# Side-chain swaps in an antibody Fv against NapD

The target is the chaperone NapD from Betaproteobacteria: MNIFSMVIRAVPDHMEDVKAAVLAVPGVELHLEHEGRLIITIEDVPGVRSSDLLKQIQDIPHIASATLAYEYCDEEMPPPPSVKSKKSEERLS

The starting Fv, with its heavy chain (HC) and light chain (LC) each numbered sequentially: VH: QVQLVQSGAEVKKPGASVKVSCKAFGYDFTDKPIHWVRQAPGQGLEWVGWIIPDRGATNYAQKFQGRVTMTRDTSISTAYMELSRLRSDDTAVYYCARFEMIWLKFDIWGQGTMVTVSS VL: DIQMTQSPSSVSASVGDRVTIACRASESVHENLNWYQQRPGKAPQLLIYAADSLESGVPSRFSGSGSGTDFTLTINSLQPEDFATYYCQQAQQAPTTFGGGTKLEIK

Predicted starting complex, target first:
């Protein structure tokens, strides 16, 4: 199972729009919201490539920046059910 | 107070290994990644890799792949970096640094560990 | 990998001077550019994050500006403790990379 950790910064005054759109993407989990920034994880969703999920995030209107902080494979966990997955925050630098 | 405290200076011969420790105080060690950065005498900063303490996941700079191993012991809030098959050009100060993910910054640095590799 | 280029590599200045240090990224890093100060024999310390945000406890004579590829650190009235080496660092894209450093020396 591939896990991607991202930091999303919204254009000012568009935080709620961006947050709603980001959370609508399959496999996304919100871990922290602070001062116009969201820390999210994206994990594999059955039938959807992780790269397609990342592109879907990047194409959301009013994102000021999107930073892929971490990408790693967690082979020790069984694949999550499509609706129950929960991941800790991770980051890349 | 938040701090990272590293193990003491090491003198090694070529071909040996070194293991540097980095103990975290004042915050939940599992909440933030630890990066390792080195600095040869008179030189700039060079990234070595990171470890995510919660799951133990690691990523290494290509030049260190196969020679570096990063581990941690969460029960004592300590990260480790082991560098094997040491060469004289591995002589450097090795820093651990905490990565703060919301702002993507190295906000806390260890004091550094001098590793000297000499014949 | 994103290359970070700092200029100048060294600068000599006097207490009270205004000094500007430049950092250029080989591709856009948006605002994800940090500045660190390293005094001789000491670990780096964060000064500026997100291009222009001052880290807590850092004197207000330090400021950062820029976005995209071109960034500047400014020290408005040099103090004796400011003689150090300064590094920029991009955090937009793995692997994180540092500039080559700018050594600020006292005249």
């Amino acid at each position: 199972m591939n896990i991607f950790s991202m930091v999303i910064r919204a254009v000012p005054d568009h935080m709620e729009d961006v947050k709603a759109a980001v959370l609508a993407v399959p496999g996304v989990e919100l871990h922290l919201e602070h001062e116009g920034r969201l820390i999210i994880t994206i994990e594999d969703v059955p039938g959807v490539r992780s790269s397609d999920l990342l592109k879907q995030i990047q194409d959301i209107p009013h994102i000021a920046s999107a930073t892929l902080a971490y990408e790693y494979c967690d082979e020790e966990m069984p694949p999550p059910p499509s609706v129950k997955s929960k991941k800790s925050e991770e980051r890349l630098s | 107070q938040v701090q990272l405290v590293q193990s003491g200076a090491e003198v090694k011969k070529p071909g040996a290994s070194v293991k540097v420790s980095c103990k975290a105080f004042g915050y939940d060690f599992t909440d933030k990644p630890i990066h390792w950065v080195r600095q040869a005498p008179g030189q700039g900063l060079e990234w070595v890799g990171w470890i995510i303490p919660d799951r133990g996941a690691t990523n290494y700079a290509q030049k260190f792949q196969g020679r570096v191993t990063m581990t941690r012991d969460t029960s004592i809030s300590t990260a480790y970096m082991e560098l094997s098959r040491l060469r004289s050009d591995d002589t450097a100060v090795y820093y651990c640094a905490r990565f703060e993910m919301i702002w993507l910054k190295f906000d806390i640095w260890g004091q550094g560990t001098m590793v000297t590799v000499s014949s | 990998d994103i290359q970070m280029t700092q200029s100048p590599s060294s600068v000599s200045a006097s207490v009270g001077d205004r000094v500007t240090i430049a950092c250029r990224a080989s591709e856009s890093v948006h605002e994800n550019l940090n500045w660190y100060q390293q005094r001789p024999g000491k670990a780096p310390q964060l000064l500026i994050y997100a291009a222009d945000s001052l880290e807590s406890g850092v004197p207000s004579r330090f400021s950062g500006s820029g976005s995209g590829t071109d960034f500047t650190l400014t020290i408005n009235s040099l103090q004796p403790e400011d003689f150090a080496t300064y590094y920029c660092q991009q955090a937009q894209q793995a692997p994180t990379t540092f500039g080559g450093g700018t050594k600020l020396e006292i005249k």

All structures and binding effects described here are predicted by computation, and none has been measured.

## Variant 1

Q: What does LC Q92K do in CDR-L3?

A: It is predicted to be strongly deleterious. The glutamine hydrogen-bonds to NapD T67 and the backbone of NapD A66. Lysine can donate hydrogen bonds but cannot accept them, so it may suit this strand poorly. The variant cannot be placed reliably on the target, leaving its contacts unknown.

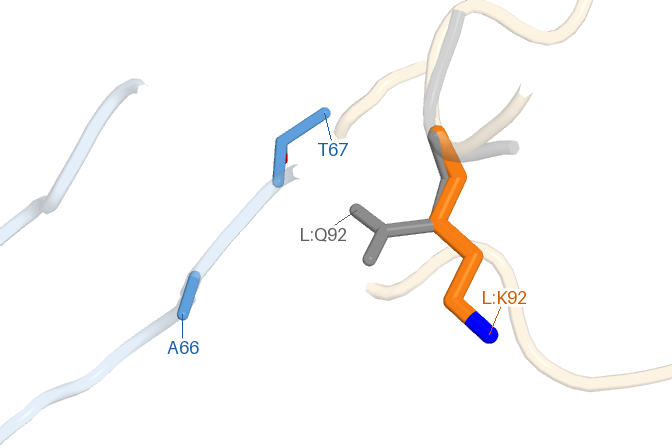
LC Q92K overlaid on the earlier pose near NapD A66 and T67, with the old side chain gray, the new one orange and target residues blue. Throughout, dashed lines are the polar contacts of just the one model drawn; only those that persist from model to model count as bonds in the text.

## Variant 2

Q: How does HC I52L, in CDR-H2, compare with the start?

A: Predicted binding is greatly improved, and the swap is carried forward. Both isomers rest against NapD Y70 and Y72, so the contact partners alone do not explain the gain. The pose shifts, and leucine, which branches farther from the backbone, may fit the rings better.

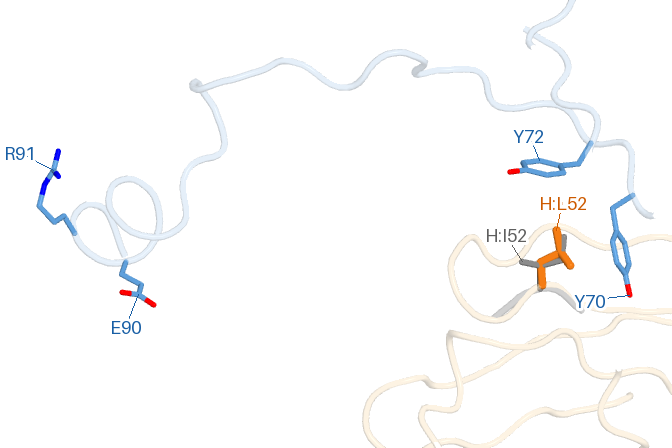
HC I52L beside NapD Y70 and Y72.

## Variant 3

Q: What happens when HC M101V in CDR-H3 joins LC A94Q in CDR-L3?

A: The pair outperforms the best design so far in silico, and both swaps are kept. Methionine spans NapD S5, V7, I39, A69 and Y70, whereas valine reaches only I39. As the Fv shifts, HC H35 and HC F99 also let go of NapD Y70. However, LC Q94 hydrogen-bonds to the backbone of NapD A69, where alanine has no lasting contact. That bond may outweigh the lost packing, but neither swap is tested alone.

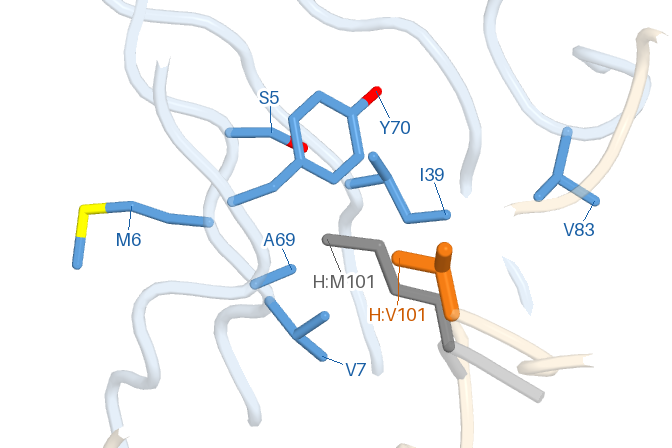
HC M101V among NapD S5, V7, I39, A69 and Y70.

## Variant 4

Q: What follows from reversing a CDR-L1 charge with LC E31R?

A: Predicted binding is sharply reduced. Glutamate forms salt bridges with NapD R9 and R37 and a hydrogen bond with S65. Arginine gives these up and merely grazes NapD R9, probably because its positive charge is repelled by this basic patch.

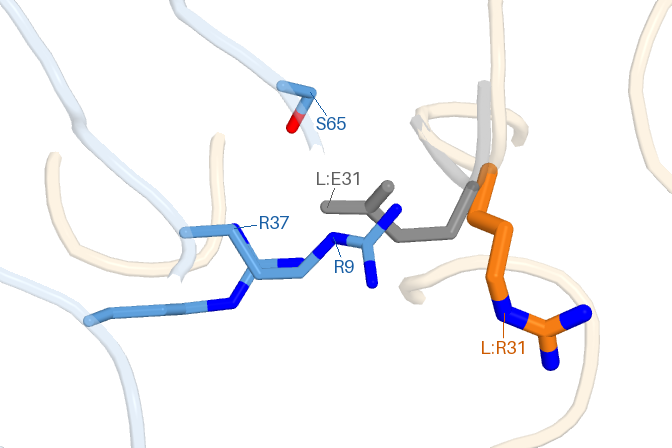
LC E31R with NapD R9, R37 and S65.

## Variant 5

Q: How does lysine fare at the same site, as LC E31K?

A: It underperforms the best design so far in silico, though less severely than arginine. Lysine still lies against NapD R9, but the salt bridges and the bond to NapD S65 disappear. The retained packing may soften the cost of the mismatched charge.

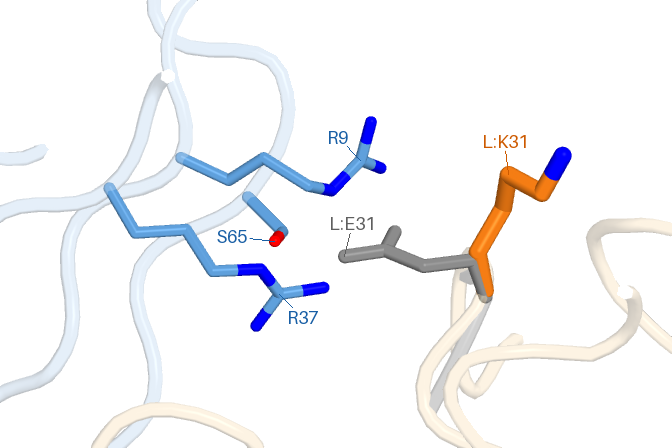
LC E31K with NapD R9, R37 and S65.

## Variant 6

Q: What is the effect of lengthening a CDR-H2 acid with HC D54E?

A: The swap is predicted to be neutral and is not kept. Aspartate touches NapD P81, while glutamate finds no consistent partner. This suggests that the proline contact contributes little.

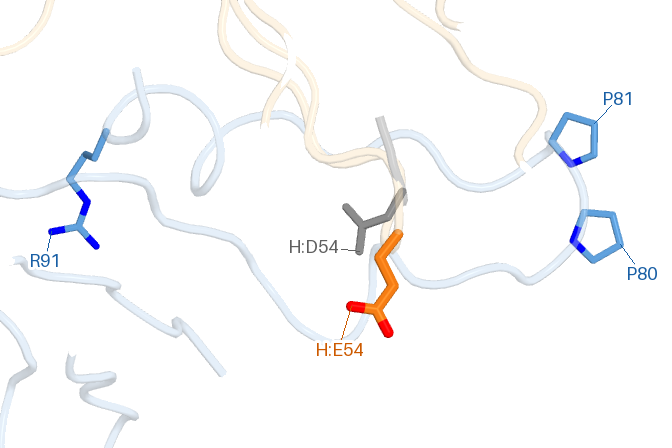
HC D54E near NapD P80, P81 and R91.

## Variant 7

Q: What do HC D54G and the CDR-H3 swap HC I102N do together?

A: They are predicted to be strongly deleterious. Isoleucine nestles among NapD L32, H34, R37 and I39, with a backbone hydrogen bond to R37. Asparagine retains only the I39 contact, HC V101 loses its own contact there, and glycine leaves NapD P81. A polar amide probably suits this partly hydrophobic site poorly, although glycine may also loosen CDR-H2.

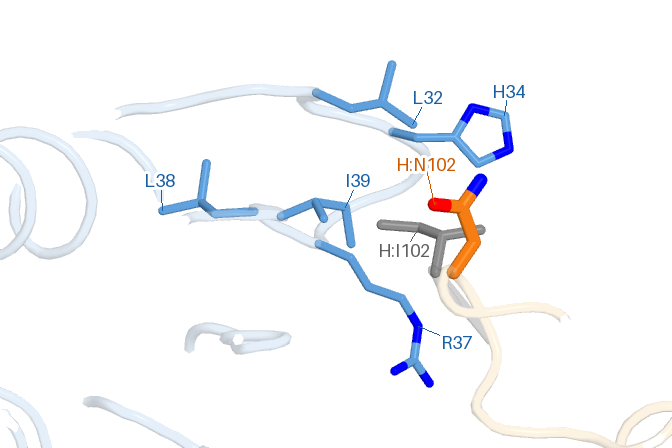
HC I102N among NapD L32, H34, R37 and I39.

## Variant 8

Q: How does the design respond to two leucines, HC D54L and LC Q92L?

A: It underperforms by a wide margin in silico. No reliable pose emerges, so the new contacts are unknown. Leucine cannot reproduce the glutamine's hydrogen bonds to NapD A66 and T67, a plausible cause given variant 1, but the HC swap may contribute.

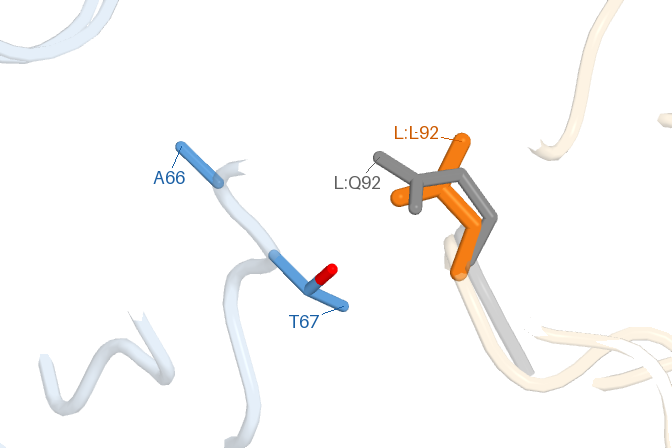
LC Q92L overlaid on the earlier pose beside NapD A66 and T67.

## Variant 9

Q: What comes of shortening two side chains with HC I102T and LC E31D?

A: Predicted binding is reduced. Threonine keeps NapD H34, I39 and the backbone bond to R37, but no longer packs against L32 or R37. Aspartate still pairs with NapD R9 while losing R37 and S65. Nearby, HC V101 parts from NapD I39 and HC W103 from NapD H34. Reach may matter at either swapped position.

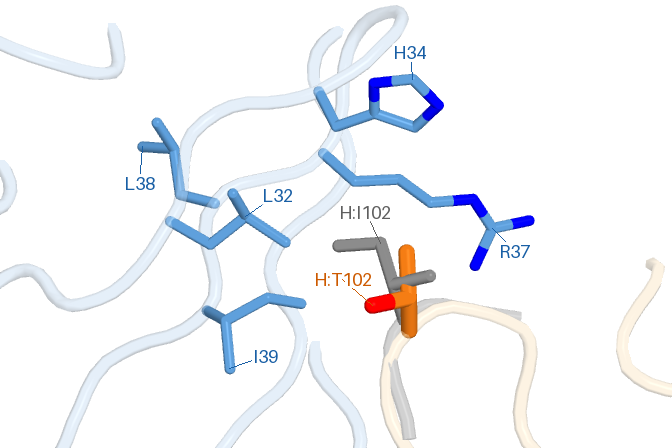
HC I102T among NapD L32, H34, R37 and I39.

## Variant 10

Q: How do HC D54E and LC E31K behave in combination?

A: Together they are predicted to be strongly deleterious. HC E54 has no stable partner, and LC K31 loses the salt bridges and only brushes NapD R9. Variants 5 and 6 point to the charge reversal as the main cause. The pair fares worse than either swap alone, perhaps because lysine's packing also slips.

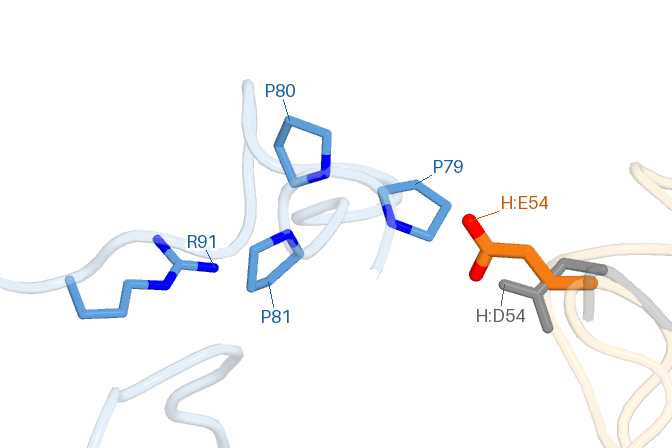
HC D54E near NapD P79, P80, P81 and R91.

## Variant 11

Q: What results from HC R55I in CDR-H2 plus LC A91K in CDR-L3?

A: Predicted binding is greatly reduced. Arginine forms a salt bridge with NapD D74, hydrogen-bonds to Y72 and the P79 backbone, and lies against Y72 and M77. Isoleucine offers only packing, against NapD Y72 and P80.

Lysine replaces an alanine that skims NapD T67, and it bonds to the A69 backbone. HC L104 gains contact with NapD A69, but LC Q92 and LC Q94 lose their bonds to the target backbone. Disrupted polar contacts on either chain could explain the result.

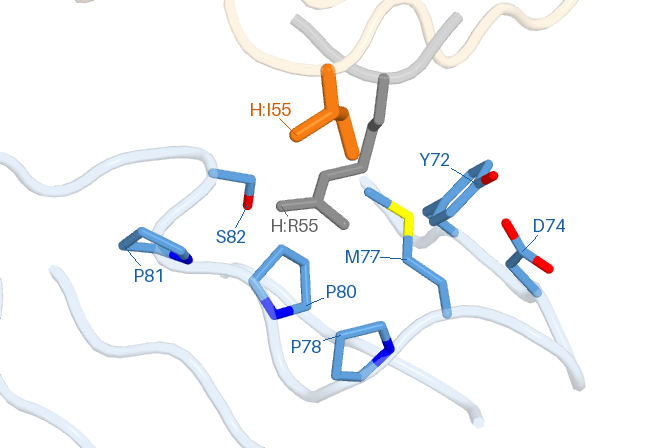
HC R55I with NapD Y72, D74, M77 and P80.

## Variant 12

Q: Where does HC W50N in CDR-H2, paired with LC A91Q, leave the design?

A: It underperforms in silico. Tryptophan leans on NapD Y70, a contact the small asparagine cannot sustain, and LC Q91 hardly reaches NapD T67. HC N59 gains a bond to the NapD E71 backbone and HC L104 meets NapD A69, yet LC Q92 and LC Q94 again lose their backbone partners. Since this happens with both larger residues at LC 91, bulk there may disturb the loop.

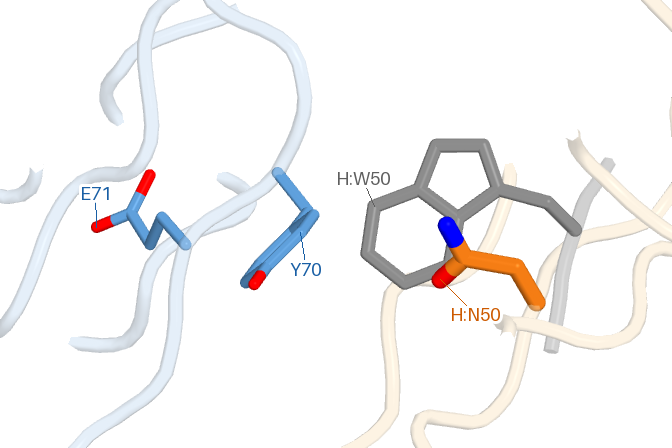
HC W50N beside NapD Y70 and E71.

## Variant 13

Q: What if HC R55Q and LC E31S replace two charges with uncharged polar groups?

A: The predicted effect is strongly deleterious. Glutamine keeps only the packing against NapD Y72, with no salt bridge to D74. Serine makes just glancing contact with NapD R9. Polarity alone seems a poor substitute for complementary charge, though the two effects cannot be separated.

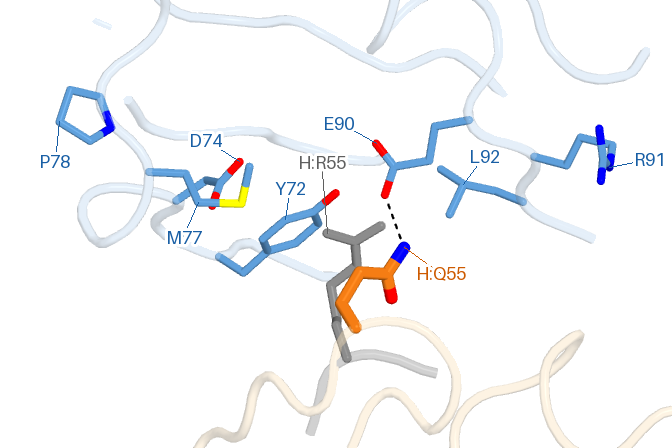
HC R55Q with NapD Y72, D74 and M77.

## Variant 14

Q: What does removing one carbon through HC I102V change?

A: Predicted binding is reduced. Valine holds NapD H34, I39 and the backbone bond to R37, but loses the packing against L32 and R37. HC V101 also comes away from NapD I39. Because valine is still hydrophobic and branched, this lone swap suggests that the site needs isoleucine's length.

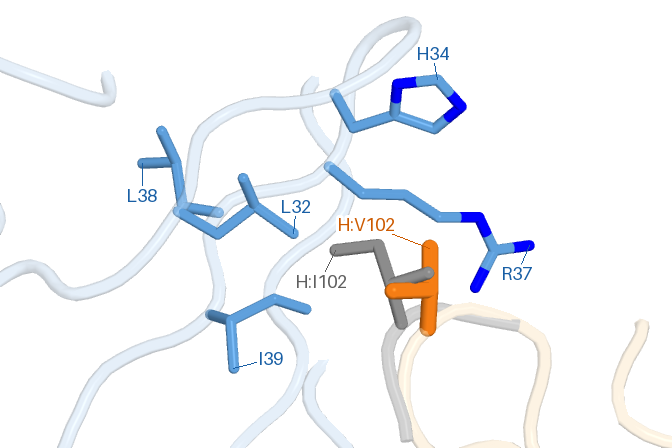
HC I102V among NapD L32, H34, R37 and I39.

## Variant 15

Q: How does HC D54R fare alongside HC V101M, which restores the starting methionine?

A: The pair underperforms markedly in silico. Arginine loses the aspartate's contact with NapD P81. Methionine keeps NapD I39 and adds Y70, which HC H35 and HC F99 also regain, while HC W103 loses NapD H34. These contacts do not readily explain so large a drop, and neither swap can be blamed alone.

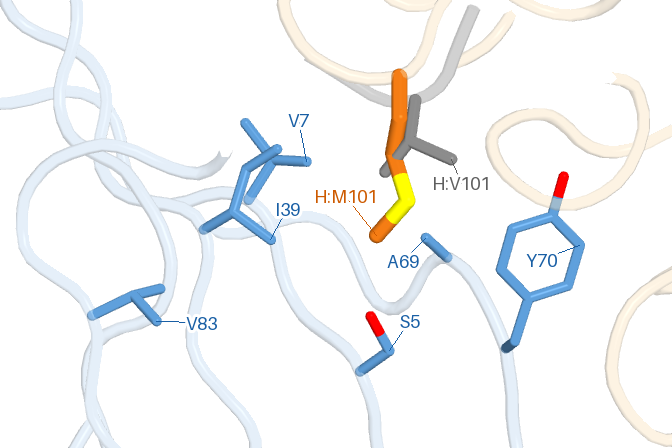
HC V101M with NapD V7, I39, A69 and Y70.

## Variant 16

Q: What does LC N32E do in CDR-L1?

A: It is predicted to be beneficial and is kept. Asparagine hydrogen-bonds to NapD T67, whereas glutamate, in a shifted pose, forms salt bridges with NapD R9 and R37. Neighbouring LC E31 now pairs only with NapD R9. A second acid appears to complement this basic patch well enough to repay the lost contacts.

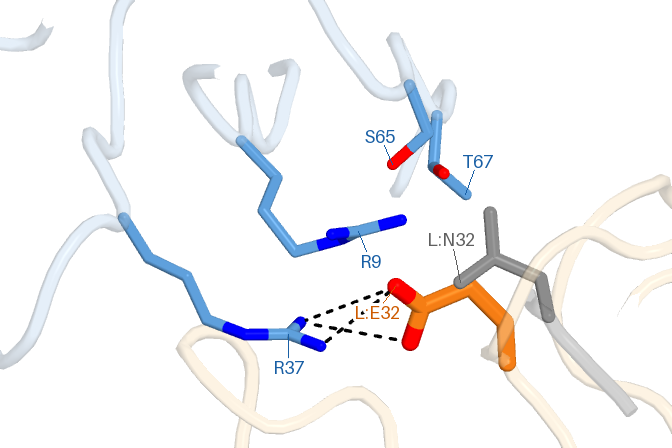
LC N32E with NapD R9, R37, S65 and T67.

## The best design and what NapD wants

Variant 16 is the best overall. It carries HC I52L, HC M101V, LC N32E and LC A94Q, and its predicted binding is greatly improved over the start, with a confidently modelled interface.

Final sequence: VH: QVQLVQSGAEVKKPGASVKVSCKAFGYDFTDKPIHWVRQAPGQGLEWVGWILPDRGATNYAQKFQGRVTMTRDTSISTAYMELSRLRSDDTAVYYCARFEVIWLKFDIWGQGTMVTVSS VL: DIQMTQSPSSVSASVGDRVTIACRASESVHEELNWYQQRPGKAPQLLIYAADSLESGVPSRFSGSGSGTDFTLTINSLQPEDFATYYCQQAQQQPTTFGGGTKLEIK

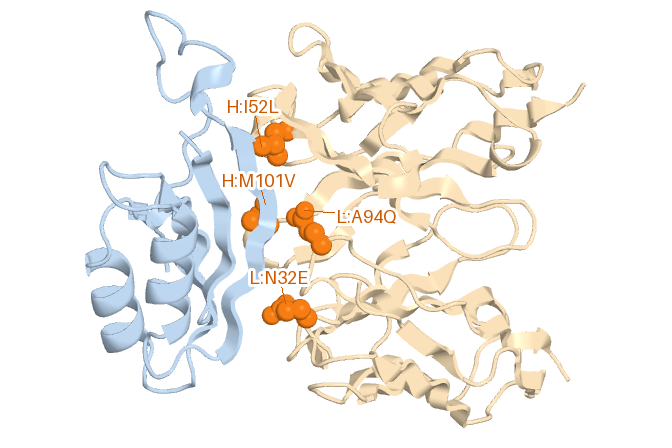
The final complex, with NapD pale blue, the Fv pale orange and side chains that differ from the start as orange spheres.

On the light chain, the predictions favor glutamates at LC 31 and LC 32, facing the basic patch of NapD R9 and R37. They also favor glutamines at LC 92 and LC 94 to hydrogen-bond along the NapD strand at A66, T67 and A69, with a small residue at LC 91.

In CDR-H3, they favor isoleucine at HC 102, long and hydrophobic enough to span NapD L32, H34, R37 and I39. HC W103 and HC L104 extend that packing, although neither is varied. Valine at HC 101 is supported only in company with LC Q94.

Around NapD Y70 and Y72, the preferred set is leucine at HC 52, an aromatic ring at HC 50 and an arginine at HC 55 that reaches NapD D74. Of these, only the leucine is tested by itself.

The predictions argue against positive charge at LC 31, shorter side chains at HC 102 and replacing LC Q92. Paired swaps also caution against bulk at LC 91 and removing the charge at HC 55.